Target, the archaeal ribonuclease VapC: MEDVGTVGAACVDTDIITDYLRGREPGKSAYAGWREKAEVFITSITAFELLLGANLSLKREERIIEVESLLDQHNILAFARDSAREAAEKGAELRVKGAMVDIRDLLNASICLSKGIPILTKNKAHYERIKELIVLTPNQSPLTTKS

Starting binder: SLKERIMSLTAEELDTLFDEQYAGVYGPPDDDDLAEVREFLEELIADPDIPQEIKDRLREIKDRMFGDD

The two are predicted to dock like this:
């Protein structure tokens, strides 16, 4: 019902993917729906977070296989010079305002910004202070505009 | 293996391993997550191959996480 216009791609945040891997809503349905209708990207920061969680798991080996299998299905967006510029600019703005966010969220957002791709997350509050970032939540779905 | 991993850790590292199961990326645990961790702890504590010193630490961890004892 709540379509977001023409959205052909999204970076899927860690919390959505962990929902999917655990069979939990709302991320399970959100990831599945976006994967069917749009191009899904995963940032290298999200990949790091997923692999770190897997390495910390009591079921370490099983979780690593599971995470690596999922990562193999998507293009992984690297943190590079352009995202570094975005992260520095946005980080400085937030620091001056006394509103700094978690460094992992800042870096993740900056990759998305440098590529012009929205981020899909359950935690809109983590990202809403980062200007120019388009933040999507699980109650939103891609809509292809015919042209 | 989990048993080999547990036996290779110091007491402080063991505390950290269990504390980290739900830190960060995985979000808050639900009842199923907590039951699974509790079952792992109980199985390790009951395992005759695990030294008593490690079992004593696992019991302390179980008590901290679940408040059983």
């Amino acid at each position: 019902m709540e379509d977001v216009g023409t959205v052909g791609a999204a970076c899927v945040d860690t919390d959505i993917i962990t929902d999917y891997l655990r069979g939990r809503e709302p991320g399970k349905s959100a990831y599945a729906g976006w994967r069917e209708k749009a191009e899904v990207f995963i940032t290298s920061i999200t990949a790091f977070e997923l692999l770190l969680g897997a390495n910390l798991s009591l079921k370490r080996e099983e979780r690593i296989i599971e995470v690596e299998s999922l990562l193999d299905q998507h293009n992984i967006l690297a943190f590079a010079r352009d995202s570094a510029r975005e992260a520095a600019e946005k980080g400085a703005e937030l620091r001056v305002k006394g509103a700094m966010v978690d460094i992992r969220d800042l870096l993740n957002a900056s990759i998305c910004l440098s590529k012009g791709i929205p981020i899909l997350t359950k935690n809109k509050a983590h990202y809403e202070r980062i200007k120019e970032l388009i933040v999507l939540t699980p109650n939103q779905s891609p809509l292809t505009t015919k042209s | 293996s989990l048993k080999e991993r547990i036996m290779s850790l110091t007491a402080e590292e063991l505390d950290t391993l269990f504390d980290e199961q739900y830190a960060g990326v995985y979000g808050p645990p639900d009842d199923d997550d907590l039951a699974e961790v509790r079952e792992f702890l109980e199985e390790l504590i009951a395992d005759p191959d695990i030294p008593q010193e490690i079992k004593d630490r696992l019991r302390e961890i179980k008590d901290r996480m679940f408040g059983d004892d």

All structures and effects described here are computational predictions of the binding interface, not measurements.

## Variant 1

Pro28Ser changes a binder loop residue with no steady target contact, and Phe40Tyr a helix 3 residue lying against target Leu58 and Lys59. The predicted effect on binding is favorable, and this variant becomes the baseline. Tyr40 keeps both partners, while the Ser28 backbone hydrogen-bonds to target Arg24. Removing proline may let the loop settle, though either substitution could account for the gain.

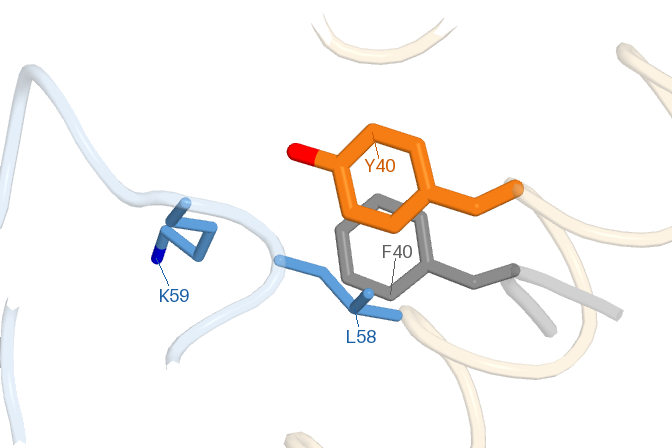
Phe40Tyr beside target Leu58 and Lys59, with the old side chain gray, the new one orange and target residues blue. Here and below, any dashes link polar atoms that lie close in one sampled model; some don't hold up in repeat predictions, and the text doesn't count them.

## Variant 2

Leu17Phe, in helix 2, and Tyr40Lys replace binder residues that both touch target Leu58. Per the model, the pair probably lowers affinity. Both still reach Leu58, but Lys40 loses target Lys59, plausibly because a like charge is a poorer neighbor than an aromatic ring.

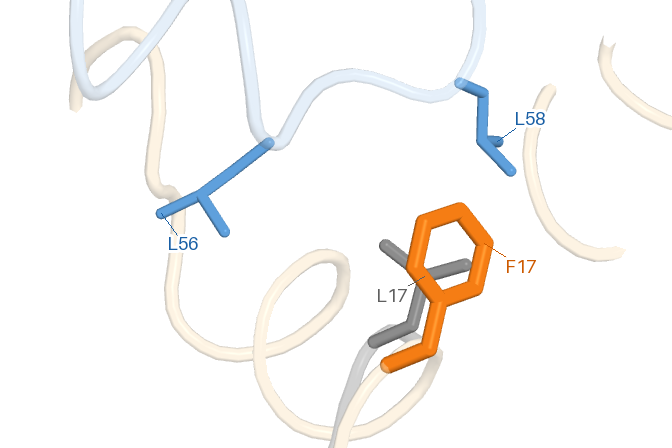
Leu17Phe with target Leu56 and Leu58.

## Variant 3

Leu17Phe, next to target Leu58, now accompanies Ser28Pro, which replaces the serine whose backbone bonds to target Arg24. Predicted binding trails that of the baseline. Both contacts survive, although binder Val25 leaves target Gly53. Phe17 is common to this setback and the previous one, so it may be too bulky, but neither variant isolates it.

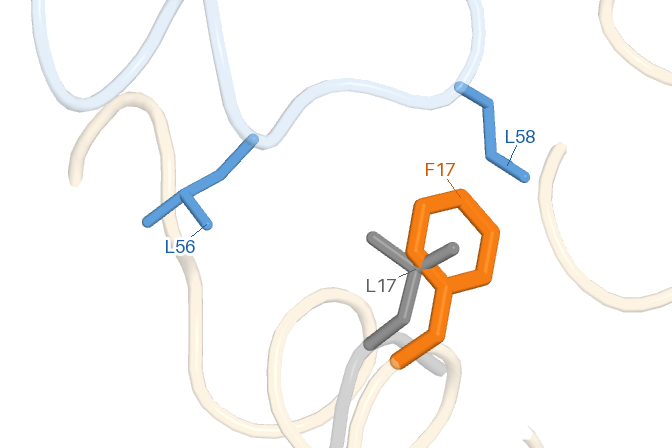
Leu17Phe near target Leu56 and Leu58.

## Variant 4

Leu2Lys and Arg5Ile alter binder helix 1, where Leu2 touches target Leu58 and Arg5 hydrogen-bonds to the backbone of target Asn55 and Ser57. The computed effect is strongly detrimental, and no reliable complex emerges. Isoleucine cannot supply those bonds, and lysine adds charge beside a nonpolar side chain; either could be responsible.

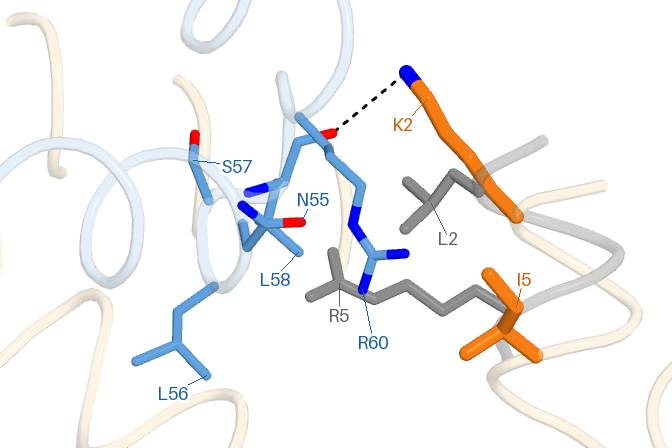
Arg5Ile and Leu2Lys with target Asn55, Ser57, Leu58 and Arg60.

## Variant 5

Glu36Ala removes the binder's helix 3 salt bridge to target Lys59, while Tyr40Phe trims the ring lying against target Leu58 and Lys59. The model suggests a sharp fall in affinity and cannot place the binder with confidence. Since Phe40 served in the starting design, the lost salt bridge is the likelier cause.

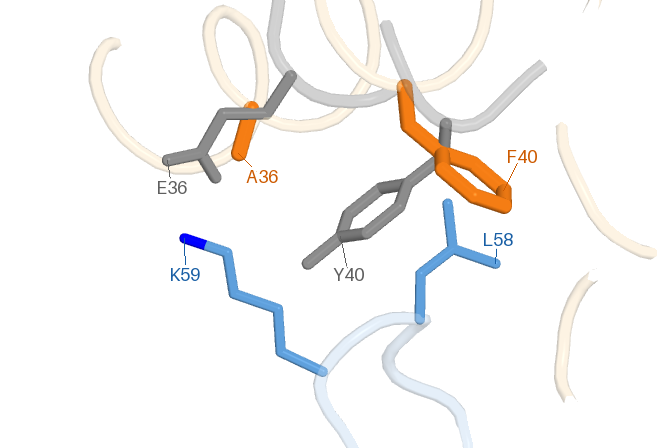
Tyr40Phe and Glu36Ala with target Leu58 and Lys59.

## Variant 6

Gln21Ser shortens a helix 2 residue that hydrogen-bonds to the backbone of target Leu56 and Leu58, and Glu36Ile replaces the partner of target Lys59. Modelled binding falls far behind the baseline, leaving the binder's position uncertain. Serine may be too short to span the gap, and isoleucine cannot form a salt bridge.

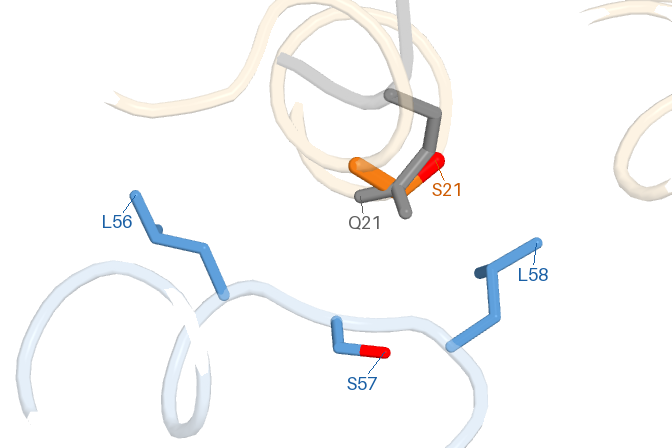
Gln21Ser with target Leu56, Ser57 and Leu58.

## Variant 7

Arg5Lys changes the binder's hydrogen-bond donor to target Asn55 and Ser57, and Leu17Glu changes a neighbor of target Leu58. The predicted effect is severely detrimental, with no dependable binding geometry. Lysine keeps the charge but lacks arginine's broad, flat donor group, while glutamate probably suits a leucine contact poorly.

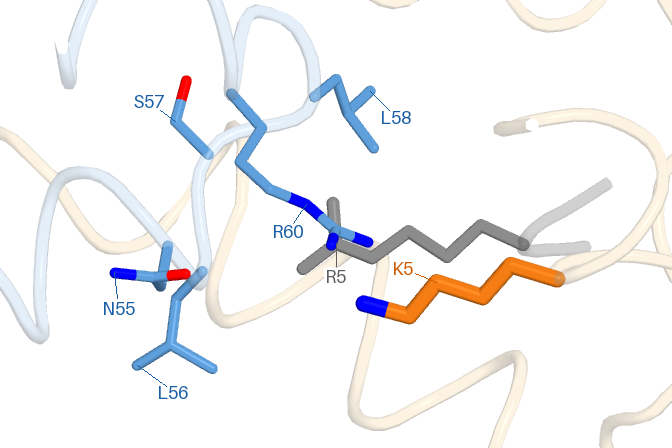
Arg5Lys, laid onto the baseline pose, with target Asn55, Ser57 and Arg60.

## Variant 8

Gly27Asp and Ser28Gln alter the binder loop. Gly27 only grazes target Thr18, Arg22 and Arg24, and Ser28 bonds to Arg24 through its backbone. Per the model, affinity probably drops. Yet Asp27 touches Thr18 and forms a salt bridge with Arg24, and Gln28 keeps the backbone bond. Binder Val25 loses target Gly53, hinting that a disturbed loop shape outweighs the added charge pair.

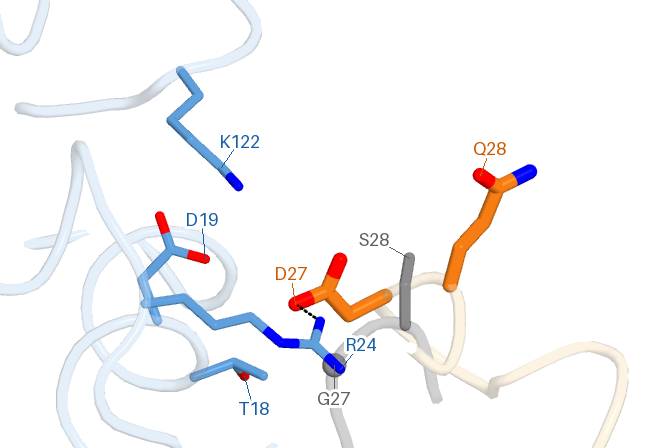
Gly27Asp and Ser28Gln with target Thr18, Asp19, Arg24 and Lys122.

## Variant 9

Val25Asp replaces a binder loop residue resting on target Gly53 and Leu56. Tyr26Phe alters its neighbor, which lies against target Arg22, Ala54, Arg63 and Val67 and hydrogen-bonds to target Glu66. Binding is predicted to be weaker than the baseline's. Asp25 makes only glancing contact, and Phe26 shifts to target Thr18 and Gly53, without the Glu66 bond. Both the lost nonpolar packing and the missing hydroxyl may contribute.

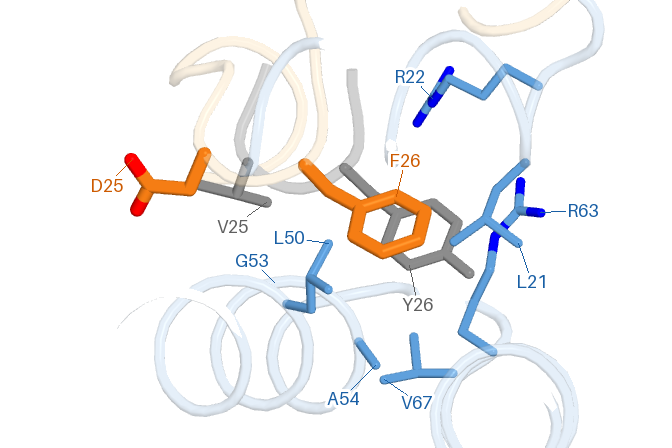
Tyr26Phe and Val25Asp with target Arg22, Gly53, Ala54, Arg63 and Val67.

## Variant 10

Arg5Leu replaces the binder's link to the backbone of target Asn55 and Ser57, and Asp33Asn neutralizes a helix 3 residue salt-bridged to target Arg22 and Arg24. The computed effect is highly unfavorable, and the model settles on no convincing complex. Polar anchors on separate helices are removed together, so their shares cannot be distinguished.

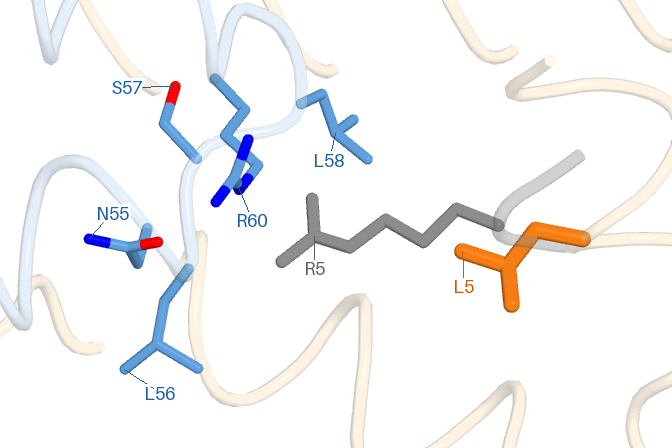
Arg5Leu with target Asn55, Ser57 and Arg60.

## Variant 11

Gln21Asn shortens the binder amide that bonds to the backbone of target Leu56 and Leu58, while Met65Leu changes a helix 4 residue with no steady target contact. Per the model, the pair probably boosts affinity, and it is carried into the baseline. Asn21 keeps the bonds and also touches target Ser57, and binder Tyr26 gains bonds to the backbone of target Leu50 and Ala54. The shorter amide may seat the binder more closely, although Leu65, still away from the target, could help indirectly.

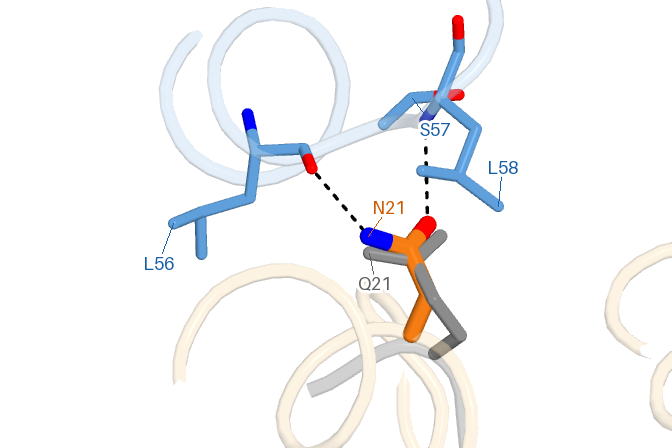
Gln21Asn with target Leu56, Ser57 and Leu58.

## Variant 12

Phe18Tyr adds a hydroxyl to a helix 2 ring that rests on target Leu58, and Asp32Asn neutralizes a helix 3 residue that only brushes target Arg24. Predicted binding lags far behind the baseline, with no trustworthy placement. The hydroxyl may be unwelcome in nonpolar surroundings, though the lost charge could also matter.

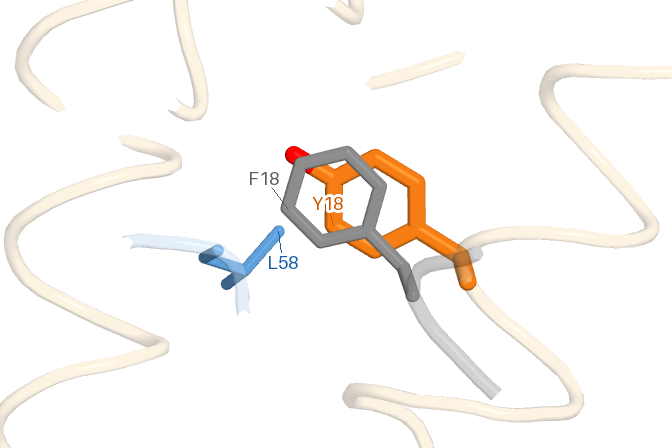
Phe18Tyr, laid onto the baseline pose, with target Leu58.

## Variant 13

Asp33Glu lengthens the binder acid that pairs with target Arg22 and Arg24. Its predicted effect is favorable, and Glu33 joins the baseline. The salt bridges persist, while the backbone of binder Gly27 gains a hydrogen bond to Arg22, and that of Ser28 to both arginines. The extra methylene probably lets the arginines engage the acid and the loop at once.

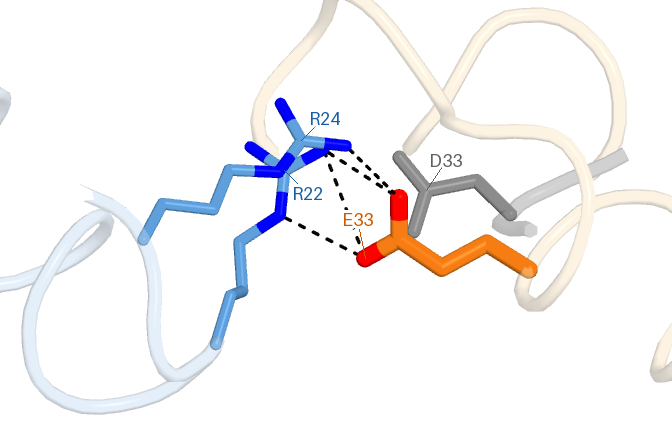
Asp33Glu with target Arg22 and Arg24.

## Variant 14

Asn21Trp puts a large ring in place of the binder amide bonded to the backbone of target Leu56 and Leu58. The model points to much lower affinity. Trp21 touches only Leu58, the bonds vanish, and binder Val25 and Tyr26 lose some of their contacts too. The indole seems to push the neighboring loop out of place.

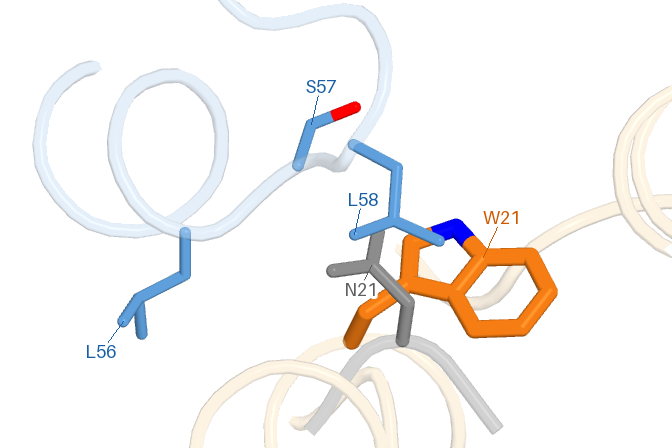
Asn21Trp with target Leu56, Ser57 and Leu58.

## Variant 15

Phe18Leu shrinks a binder side chain against target Leu58, and Glu36Tyr replaces the acid paired with target Lys59. Computed binding falls well short of the baseline, and the binder's placement is unresolved. Leucine may leave a gap and tyrosine offers no countercharge. This echoes the earlier Glu36 variants, though each also carries a second substitution.

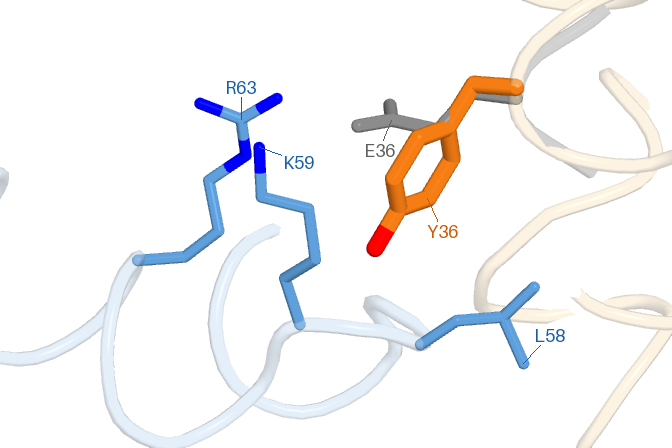
Glu36Tyr, laid onto the baseline pose, with target Leu58, Lys59 and Arg63.

## Variant 16

Asn21Phe exchanges the binder amide that bonds to target Leu56 and Leu58 for a nonpolar ring. The modelled effect is strongly detrimental. Phe21 lies along target Leu56, Ser57 and Leu58 but cannot hydrogen-bond to them, and binder Leu2 and Arg5 lose their hold on this stretch. As with tryptophan, bulk apparently cannot substitute for bonds to the backbone.

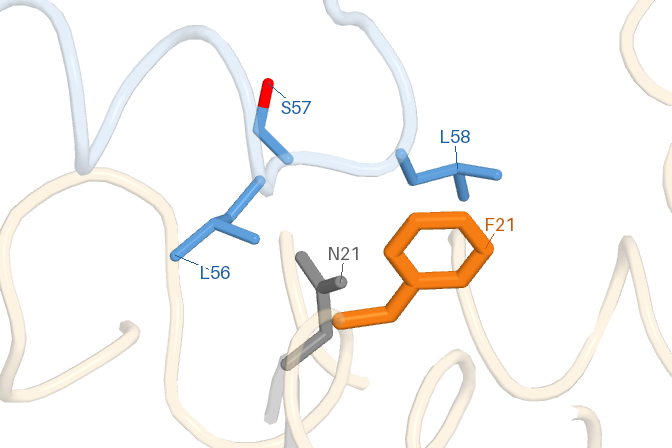
Asn21Phe with target Leu56, Ser57 and Leu58.

## Variant 17

Phe18Tyr is now made alone, on the binder ring adjoining target Leu58. Per the model, it probably lowers affinity greatly, and no credible complex forms. The hydroxyl thus suffices for the loss without Asp32Asn, perhaps because it crowds the site or is buried without a partner.

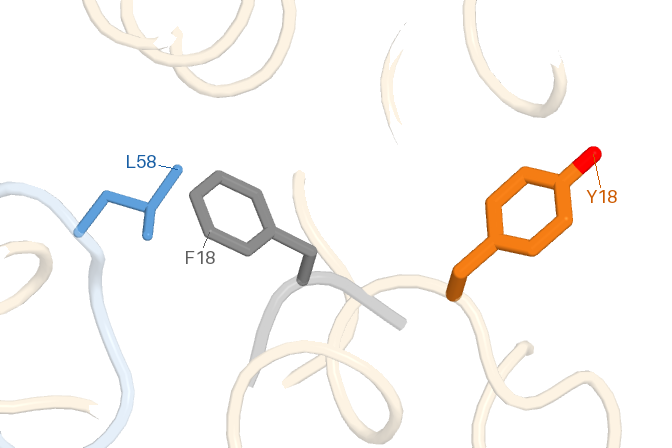
Phe18Tyr alone, laid onto the baseline pose, with target Leu58.

## Variant 18

Leu2Val and Val37Ile, in binder helices 1 and 3, resize residues that both touch target Leu58. Predicted binding trails the baseline by a wide margin. Val2 leaves Leu58 and just grazes target Glu61. Ile37 keeps its contact, but binder Glu36 and Tyr40 no longer rest against target Lys59. The pocket around Leu58 appears sensitive to even small changes in shape.

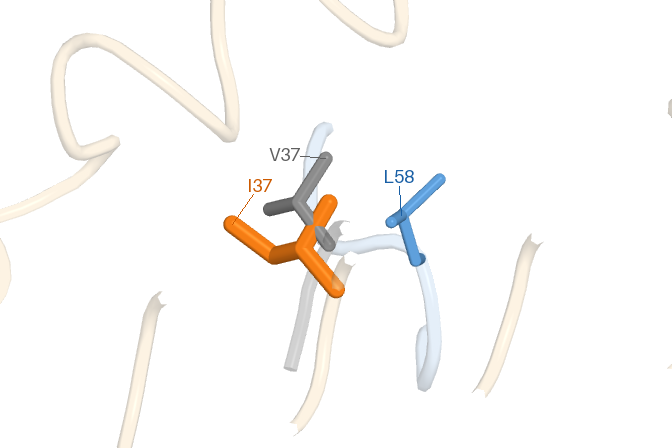
Val37Ile with target Leu58.

## Variant 19

Asn21Gln lengthens the binder amide bonded to target Leu56 and Leu58. Tyr26Phe removes the hydroxyl from a residue that lies on target Thr18, Arg22, Leu50 and Gly53 and bonds to the backbone of target Leu50 and Ala54. The predicted effect is very unfavorable, with no reliable pose. Each residue permitted a complex in earlier designs, so weakening both sites together may be the cause.

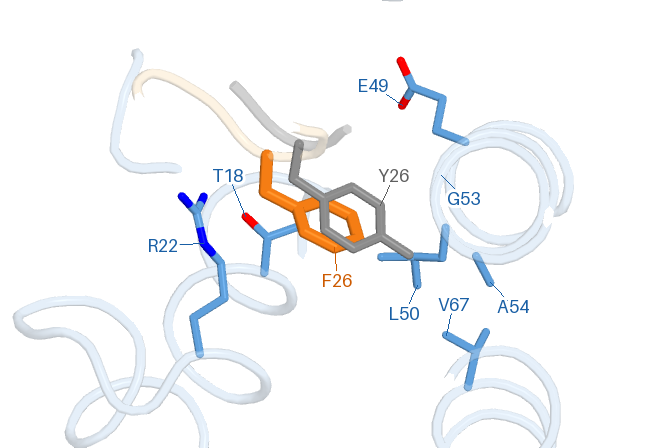
Tyr26Phe, laid onto the baseline pose, with target Thr18, Arg22, Leu50, Gly53 and Ala54.

## What the predictions favor

The best design is variant 13, which carries Gln21Asn, Pro28Ser, Asp33Glu, Phe40Tyr and Met65Leu. Its interface is modelled with confidence, and it is predicted to bind far better than the starting design.

Final binder: SLKERIMSLTAEELDTLFDENYAGVYGSPDDDELAEVREYLEELIADPDIPQEIKDRLREIKDRLFGDD

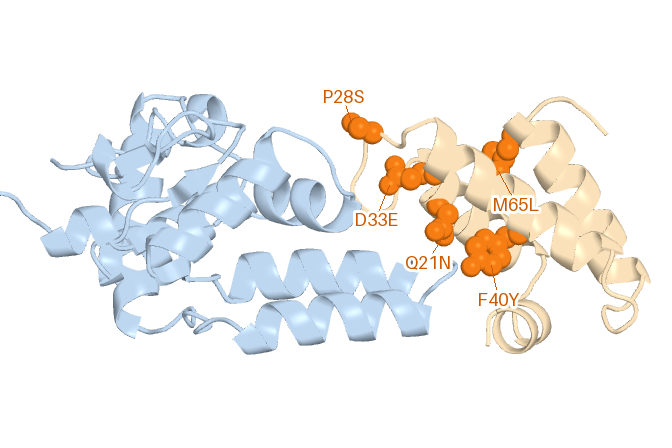
The final complex, with the target pale blue, the binder pale orange and side chains that differ from the start as orange spheres.

The predictions favor a closely fitted, largely nonpolar pocket for target Leu58, built from binder Leu2, Leu17, Phe18, Val37 and Tyr40. The target backbone from Asn55 to Leu58 calls for hydrogen-bonding side chains, supplied by Arg5 and a compact amide at binder position 21. The binder loop does best with Val25 against target Gly53 and Leu56, Tyr26 bonded to target Leu50 and Ala54, and Gly27 and Ser28 offering their backbone to the target arginines. Acids complete the interface: binder Glu33 for target Arg22 and Arg24, Asp30 for Arg24, and Glu36 for target Lys59.

The clearest things to avoid, each shown by a single substitution, are aromatic rings at binder position 21 and a hydroxyl on Phe18. Paired substitutions also argue, less directly, against replacing Arg5, removing the charge of those acids at positions 33 and 36, losing the Tyr26 hydroxyl, or resizing or charging the pocket around target Leu58.